Client: Which surface of the target does the binder cover?

Consultant: The target is a conserved phage C-terminal domain-containing protein from Edwardsiella, possibly just one domain of it. The antibody Fv covers a helical face with both hydrophobic and acidic side chains, plus neighboring loops. All structures and binding changes discussed here are computational predictions, not observations.

Client: The target sequence is: MAEQVSILIDHLNQNIATLADKLGKPKPLGFRKGTSAAKQVAARLREGFTVEDCLLVMDYLSEMWGADPEMREYLCPTTIFRASKFDERVVKATNWANAGRPSRCGNSWNRGSASPFGASTGPHWNSPEGWESTL

The starting design is: VH: QVQLVQSGAEVKKPGASVKVSCKASGYTFTDYLISWVRQAPGQGLEWMGWINPKNGSTNYAQKLQGRVTMTTDTSTSTAYMELRSLRSDDTAVYYCARGRPYYGSALDLWGRGTLVTVSS VL: DIQMTQSPSSVSASVGDRVTITCRASQGIGLYLAWYQQKPGKAPKLLIYAASSLQSGVPSRFSGSGSGTDFTLTISSLQPEDFATYYCQQYYSPYYTFGGGTKVEIK

Computed backbone of the complex, before any changes:
């Protein structure tokens, strides 16, 4: 459980860094693993949602909310993993992924361009060569 | 007992069709995707496609587009894979496997496989 | 289609050895990577999902790591029952693909 929650928080932080890069903004510090934010993630896993469900919802909302200047602030664990909304978000994220992970433009999906979230593009994540070549 | 039980081995001639069945038991059939995966003798695993039993939607491997049809019968909790215009290189063990409760997941339960032999 | 390249194609090892198998994707797949074990005449068995999450009932000597394009399955201390063929599989795309497999054999 604790290891799975850590992986999911790291994944969200990676999506936030990707969004910052896409917008030409400085990389934010990200969410910490031992906080109340991690409790929301753990609660969904205890309810029977999978690590895969959580990954898909984070990727889907990173694309959907990341494209909206007003919604970007809500890319945090407490909002993403809200119990009353999460089941519906899993369904929507799954459908989005099965459609090819389209990118968001304004209020519509762009079928001609795939979302960058969730892929960790480039030669190698965290390698010195990979990091230097993407800068 | 949670399991997927497949139909028996088949021998077919080139140009024929085969329809393999996969009966689910011990879980809610419509809550999981069913994938079909084949393995030629001495070779690796090849994903063929999946079907969502809840609504009948499918995705097929591009190599098999036009030759494969996947269906389900929810009243019997059974998935079917039909492969048409068989060739000798379609000789393989055909597995059904389910994905976890939501789409886009790993395959956590597998049938024992169905050998399909295509020979003149 | 996303191509999955496994290496090595085979490895010869003794009981107690640490075994490492790698898998490379032709494009980024994030954490959407599974590992399977297959013994002769048997169906594959899921070991690892989401790159590093251990499936229920799988011994803790199995571990997975990596993200993006480069992934590793590690068996920390090989047991007699671990001699098998191992496959990686991506499910980032709605069109799943498997690696070519790695056979782990007795030295």
């Amino acid at each position: 459980m604790a290891e799975q929650v850590s992986i999911l928080i790291d994944h969200l932080n990676q999506n936030i860094a990707t969004l910052a890069d896409k917008l030409g903004k400085p990389k934010p510090l990200g969410f910490r693993k031992g906080t109340s934010a991690a409790k929301q993630v753990a609660a969904r896993l205890r309810e029977g949602f999978t690590v895969e469900d959580c990954l898909l919802v984070m990727d889907y909302l990173s694309e959907m909310w990341g494209a909206d200047p007003e919604m970007r602030e809500y890319l945090c664990p407490t909002t993403i993993f809200r119990a009353s909304k999460f089941d519906e978000r899993v369904v929507k994220a799954t459908n989005w992924a099965n459609a090819g992970r389209p990118s968001r433009c304004g209020n519509s999906w762009n079928r001609g361009s795939a979302s960058p979230f969730g892929a960790s593009t480039g030669p190698h994540w965290n390698s010195p060569e990979g990091w230097e070549s993407t800068l | 007992q949670v399991q997927l039980v497949q139909s028996g081995a088949e021998v077919k001639k080139p140009g024929a069709s085969v329809k393999v069945s996969c009966k689910a038991s011990g879980y809610t059939f419509t809550d999981y995707l069913i994938s079909w995966v084949r393995q030629a003798p001495g070779q690796g695993l090849e994903w063929m496609g999946w079907i969502n039993p809840k609504n009948g939607s499918t995705n097929y491997a591009q190599k098999l587009q036009g030759r494969v049809t996947m269906t389900t019968d929810t009243s019997t909790s059974t998935a079917y894979m039909e492969l048409r215009s068989l060739r000798s290189d379609d000789t393989a063990v055909y597995y059904c496997a389910r994905g976890r409760p939501y789409y886009g997941s790993a395959l956590d339960l597998w049938g024992r496989g169905t050998l399909v032999t295509v020979s003149s | 289609d996303i191509q999955m390249t496994q290496s090595p194609s085979s490895v010869s090892a003794s009981v107690g050895d640490r075994v490492t198998i790698t898998c490379r994707a032709s494009q980024g797949i994030g954490l959407y990577l599974a590992w399977y074990q297959q013994k002769p005449g048997k169906a594959p068995k899921l070991l690892i999902y989401a790159a590093s999450s251990l499936q229920s009932g799988v011994p803790s000597r199995f571990s997975g790591s990596g993200s993006g394009t480069d992934f590793t399955l590690t068996i920390s201390s090989l047991q007699p029952e671990d001699f098998a063929t191992y496959y990686c599989q991506q499910y980032y795309s709605p069109y799943y693909t498997f690696g070519g497999g790695t056979k782990v054999e007795i030295k």

Where do they meet?

Consultant: I number each chain sequentially and mark binder residues HC for heavy chain or LC for light chain; residues without a chain label are the target's. LC L31 and LC Y32 rest against L55, LC Y91 hydrogen-bonds to E52, and LC Y92 lies against R101 and A119. HC W50 and HC Y103 cover N98. This is our initial working design, the one each trial builds on and is compared with until something outperforms it.

Client: What happens with LC G28R and LC G30V?

Consultant: The variant is expected to be a much weaker binder, and it has no reliable pose. Originally LC G28 grazes A119 and S120, while LC G30 forms backbone hydrogen bonds with G118 and A119. Such a close approach may leave little room for larger residues.

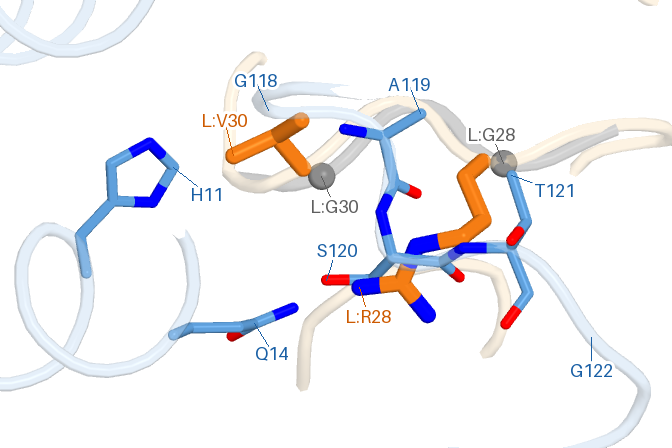
LC G28R and LC G30V near target G118, A119 and S120, with old side chains gray, new ones orange and target residues blue. Throughout, dashed lines are the polar contacts of just the one model drawn; the description keeps to bonds found in a majority of the models.

Client: And HC N59S with LC Y92L?

Consultant: That pair is predicted to destabilize the complex severely, leaving the binder's position uncertain. HC N59 only brushes N98, whereas LC Y92 packs against R101 and A119 and bonds to R101 through its backbone. Losing the ring seems the likelier cause, since aromatic faces suit arginine.

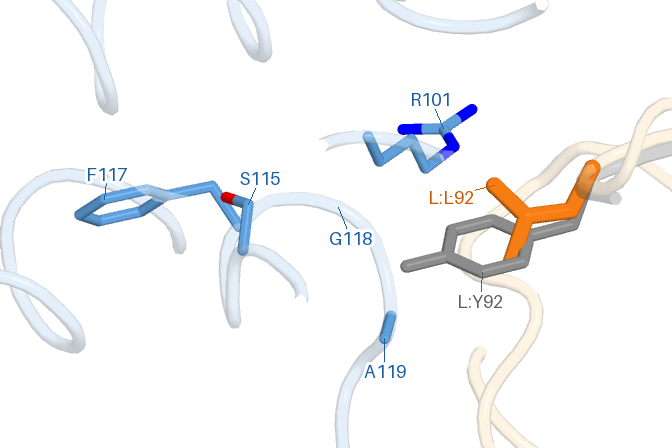
LC Y92L beside target R101, F117, G118 and A119.

Client: How about LC Y32F and LC P94V?

Consultant: This is expected to be a stronger binder, and it becomes the working design. Without its hydroxyl, LC F32 gives up hydrogen bonds to D59 and the L55 and L56 backbone, along with the R101 contact. It still packs on both leucines and adds E52. LC V94 settles against N98, which proline hardly reached, while HC A106 loses its backbone bond to E52. Better nonpolar packing may outweigh the lost bonds, though neither substitution can be credited alone.

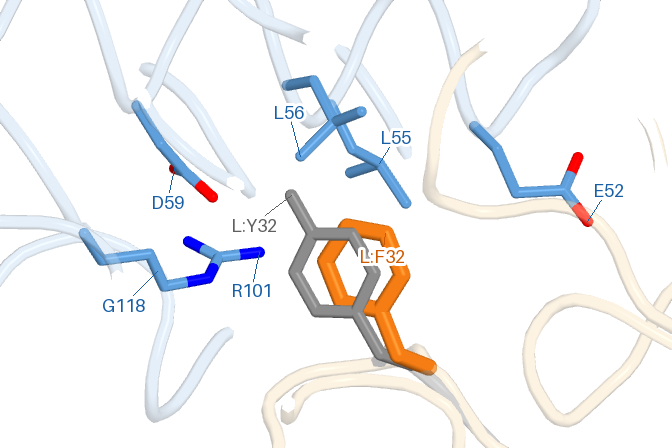
LC Y32F among target E52, L55, L56 and D59.

Client: What do HC Y102R and LC Y96T do?

Consultant: Together they are predicted to stabilize the complex, so both are kept. HC Y102 was packing on T94, and the arginine only skims T94 and N98. LC position 96 makes no lasting contact either way. The contacts don't explain the gain, although a positive charge may suit the nearby acidic D53.

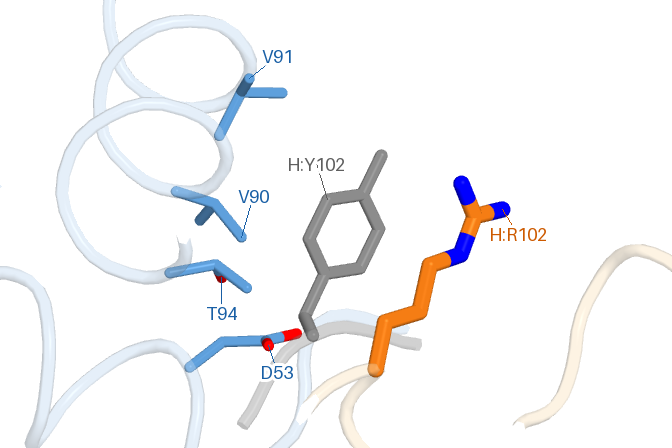
HC Y102R near target D53, V90 and T94.

Client: What about LC A50Y with LC S53H?

Consultant: A far weaker binder is expected, with no dependable pose. LC A50 sits directly against V51, and LC S53 lightly touches Q4 and V51. Two rings in place of small side chains may crowd these helices.

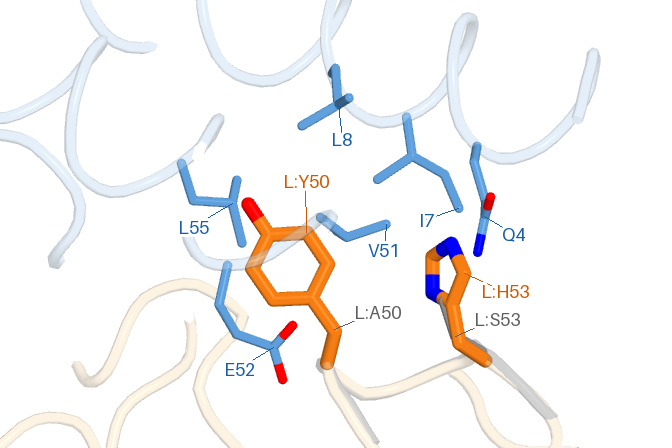
LC A50Y and LC S53H facing target Q4, I7 and V51.

Client: Suppose we combine LC F32L, LC Y49T and LC Y92F.

Consultant: The combination is predicted to destabilize the complex greatly, and no clear binding arrangement emerges. It alters three packing residues: LC F32 on E52, L55 and L56, LC Y49 on E52, and LC Y92 on R101 and A119. Removing two rings could leave gaps, so the mild change at LC 92 need not be responsible.

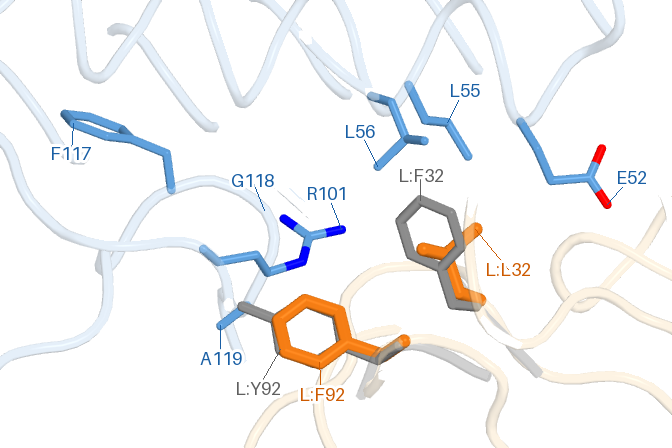
LC F32L and LC Y92F with target L55, L56, R101 and A119.

Client: And HC L33P plus LC S53L?

Consultant: These are predicted to stabilize the complex, giving a new working design. Where serine made only glancing contact, LC L53 packs against E3, Q4, I7 and V51, plausibly burying more nonpolar surface. HC position 33 stays off the target. The pose also shifts: HC R100 gains a salt bridge with E52 and HC Y103 reaches A97, while LC A50 leaves V51. The benefit could come from either substitution.

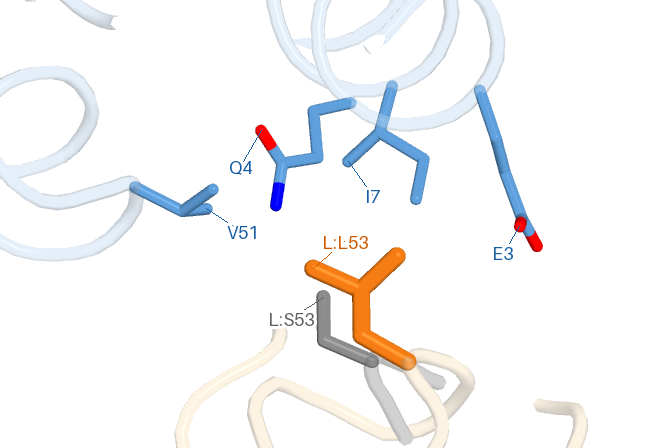
LC S53L beside target E3, Q4, I7 and V51.

Client: How does HC R102I with LC F32K fare?

Consultant: It is expected to be a much weaker binder, and cannot be placed with confidence. In the working design, HC R102 now forms a salt bridge with D53 and packs on V90. Isoleucine cannot supply that charge, and lysine brings a charge to where LC F32 covers L55 and L56. Either mismatch could be costly.

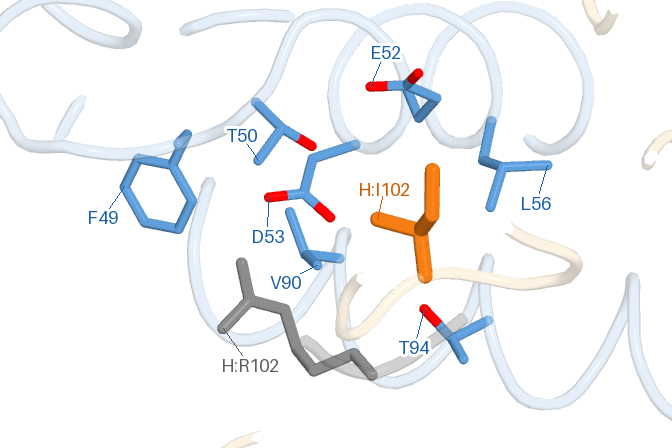
HC R102I near target D53, V90 and T94.

Client: What follows from LC G28T and LC Y92D?

Consultant: They are predicted to destabilize the complex substantially. LC D92 makes a salt bridge with R101 but lacks tyrosine's contact with A119, and LC position 28 trades a faint touch on A119 for one on R101. As the binder shifts, HC Y103 leaves L56 and A97 for W125. An attractive charge pair apparently does not repay the disturbed packing.

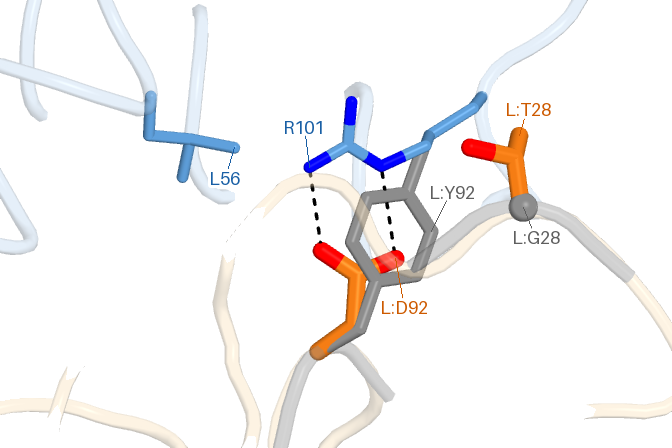
LC G28T and LC Y92D with target L56 and R101, the old binder overlaid on the new pose.

Client: And HC Y103K together with LC L53N?

Consultant: The result is expected to be a far weaker binder. HC K103 hydrogen-bonds and packs with N98, replacing the ring's contacts with L56 and A97. LC N53 swaps leucine's broad packing for a hydrogen bond to Q4. In the shifted pose, LC Y49 gains contact with E52, but HC R100 loses its salt bridge there. The new polar contacts seem not to compensate.

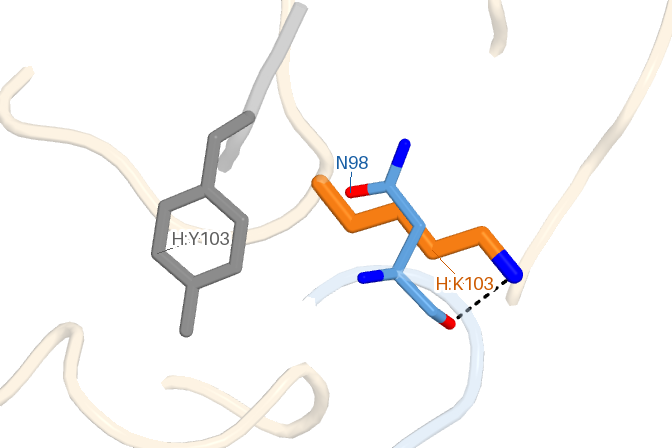
HC Y103K beside target N98, the old binder overlaid on the new pose.

Client: What about HC Y32S, HC G104P and HC D108E?

Consultant: This set is predicted to destabilize the complex sharply. None of the original residues holds a steady contact, yet the binder adopts a different pose, with HC P104 against T121 and the other two still off the target. Altered loop shape is a possible cause, but the contacts don't settle it.

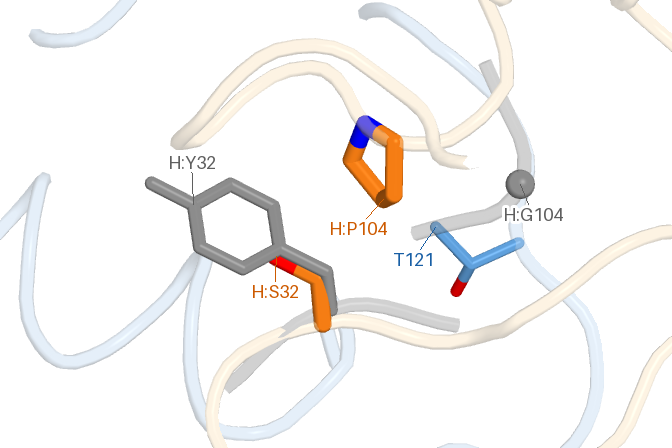
HC Y32S and HC G104P with target T121, the old binder overlaid on the new pose.

Client: How do LC G28A and LC G30D turn out?

Consultant: Again the variant is expected to be a much weaker binder, lacking a trustworthy pose. LC G28 just grazes A119, and LC G30 no longer has a stable contact. Glycine may matter here for the backbone shapes it allows in CDR-L1.

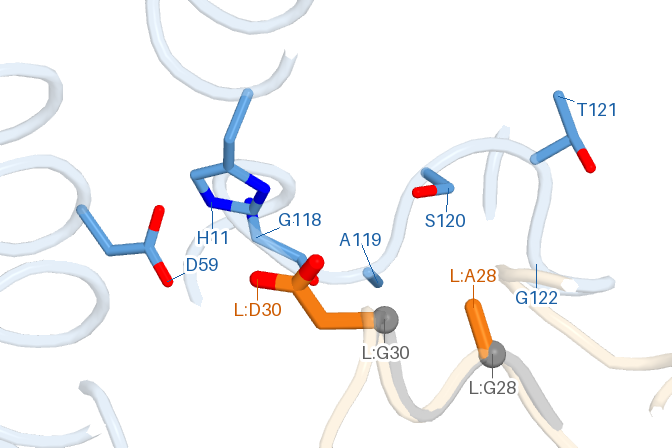
LC G28A and LC G30D near target G118, A119 and S120.

Client: Take HC G99A, LC L53S and LC Y92R.

Consultant: Heavy destabilization of the complex is predicted, with the pose unresolved. HC G99 has no steady contact to lose, but serine shortens the side chain lying on E3, Q4, I7 and V51. Arginine replaces the ring against R101 and A119, and might repel R101. The effects can't be separated.

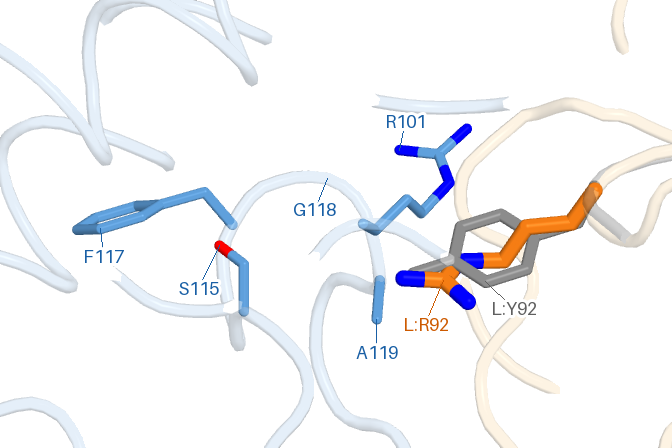
LC Y92R beside target R101, G118 and A119.

Client: And LC G30S, LC Y91H and LC Y92I?

Consultant: That design is expected to be a far weaker binder. LC H91 loses tyrosine's hydrogen bond and packing with E52, and LC I92 touches S120 instead of R101 and A119. LC position 30 remains out of contact. The binder shifts, taking HC Y103 off A97 and LC F32 off L56, which suggests that the two CDR-L3 tyrosines help seat the rest.

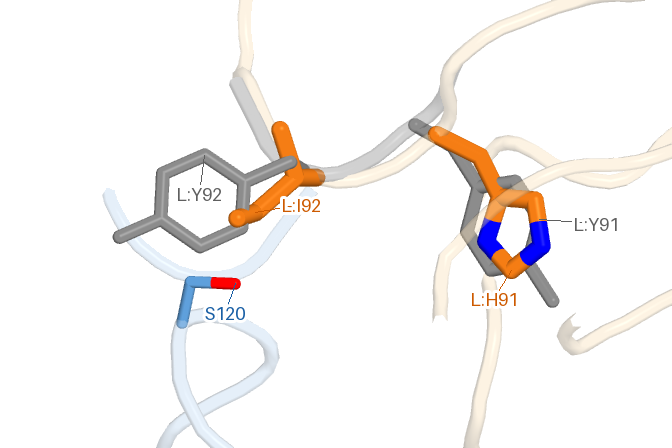
LC Y91H and LC Y92I with target S120, the old binder overlaid on the new pose.

Client: What happens with HC P101G, HC G104P and LC L53S?

Consultant: They are predicted to stabilize the complex, and all are carried forward. HC position 101 has no steady contact before or after, HC P104 newly brushes N98, and LC S53 exchanges leucine's packing for a hydrogen bond to Q4. The pose shifts so that HC W50 packs on N98, the HC R102 backbone bonds to N98, and HC Y103 bonds to T50. Lost are the HC R102 salt bridge with D53, HC Y103 on A97, and LC F32 on E52. Moving the proline may reshape CDR-H3 favorably. Both HC G104P and LC L53S appeared in unsuccessful trials, so their effects seem to depend on the accompanying substitutions.

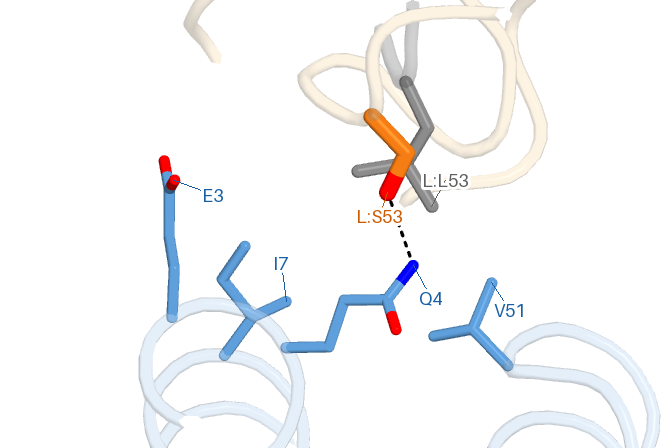
LC L53S beside target E3, Q4, I7 and V51.

Client: Which design is best overall?

Consultant: This latest one, which is expected to be a much stronger binder than the start and has a confidently modelled interface. It carries HC L33P, HC P101G, HC Y102R, HC G104P, LC Y32F, LC P94V and LC Y96T, with LC 53 back to serine.

Its sequence is: VH: QVQLVQSGAEVKKPGASVKVSCKASGYTFTDYPISWVRQAPGQGLEWMGWINPKNGSTNYAQKLQGRVTMTTDTSTSTAYMELRSLRSDDTAVYYCARGRGRYPSALDLWGRGTLVTVSS VL: DIQMTQSPSSVSASVGDRVTITCRASQGIGLFLAWYQQKPGKAPKLLIYAASSLQSGVPSRFSGSGSGTDFTLTISSLQPEDFATYYCQQYYSVYTTFGGGTKVEIK

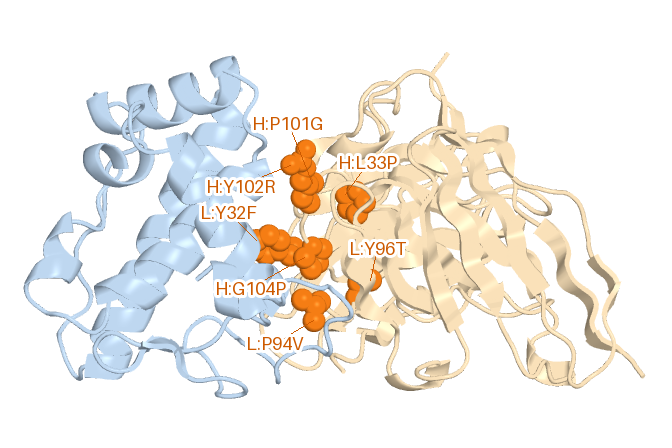
The final complex, with the target pale blue, the binder pale orange and side chains that differ from the start as orange spheres.

Client: So what does this target want from a binder?

Consultant: The predictions favor hydrophobic cover for L55 and L56, supplied by LC L31 and LC F32, with LC Y49 on V51. E52 takes a positive partner, HC R100, and a hydrogen-bonding ring, LC Y91. Tyrosine also suits HC 103, where it bonds to T50 and D53 while packing on E52, L56 and T94.

Around N98, they favor packing from HC W50 and LC V94, plus a backbone bond from HC R102. On the loops, LC Y92 lies against R101 and bonds to the F117 and G118 backbone, while LC Y95 engages P123 and H124. LC 53 accommodates serine or leucine, depending on context.

They argue against replacing the glycines at LC 28 and LC 30, putting rings at LC 50 and LC 53, or trading the aromatic residues at LC 32, LC 92 and HC 103 for smaller or charged ones. Since every trial combines substitutions, these warnings are firmer for the combinations than for any single position.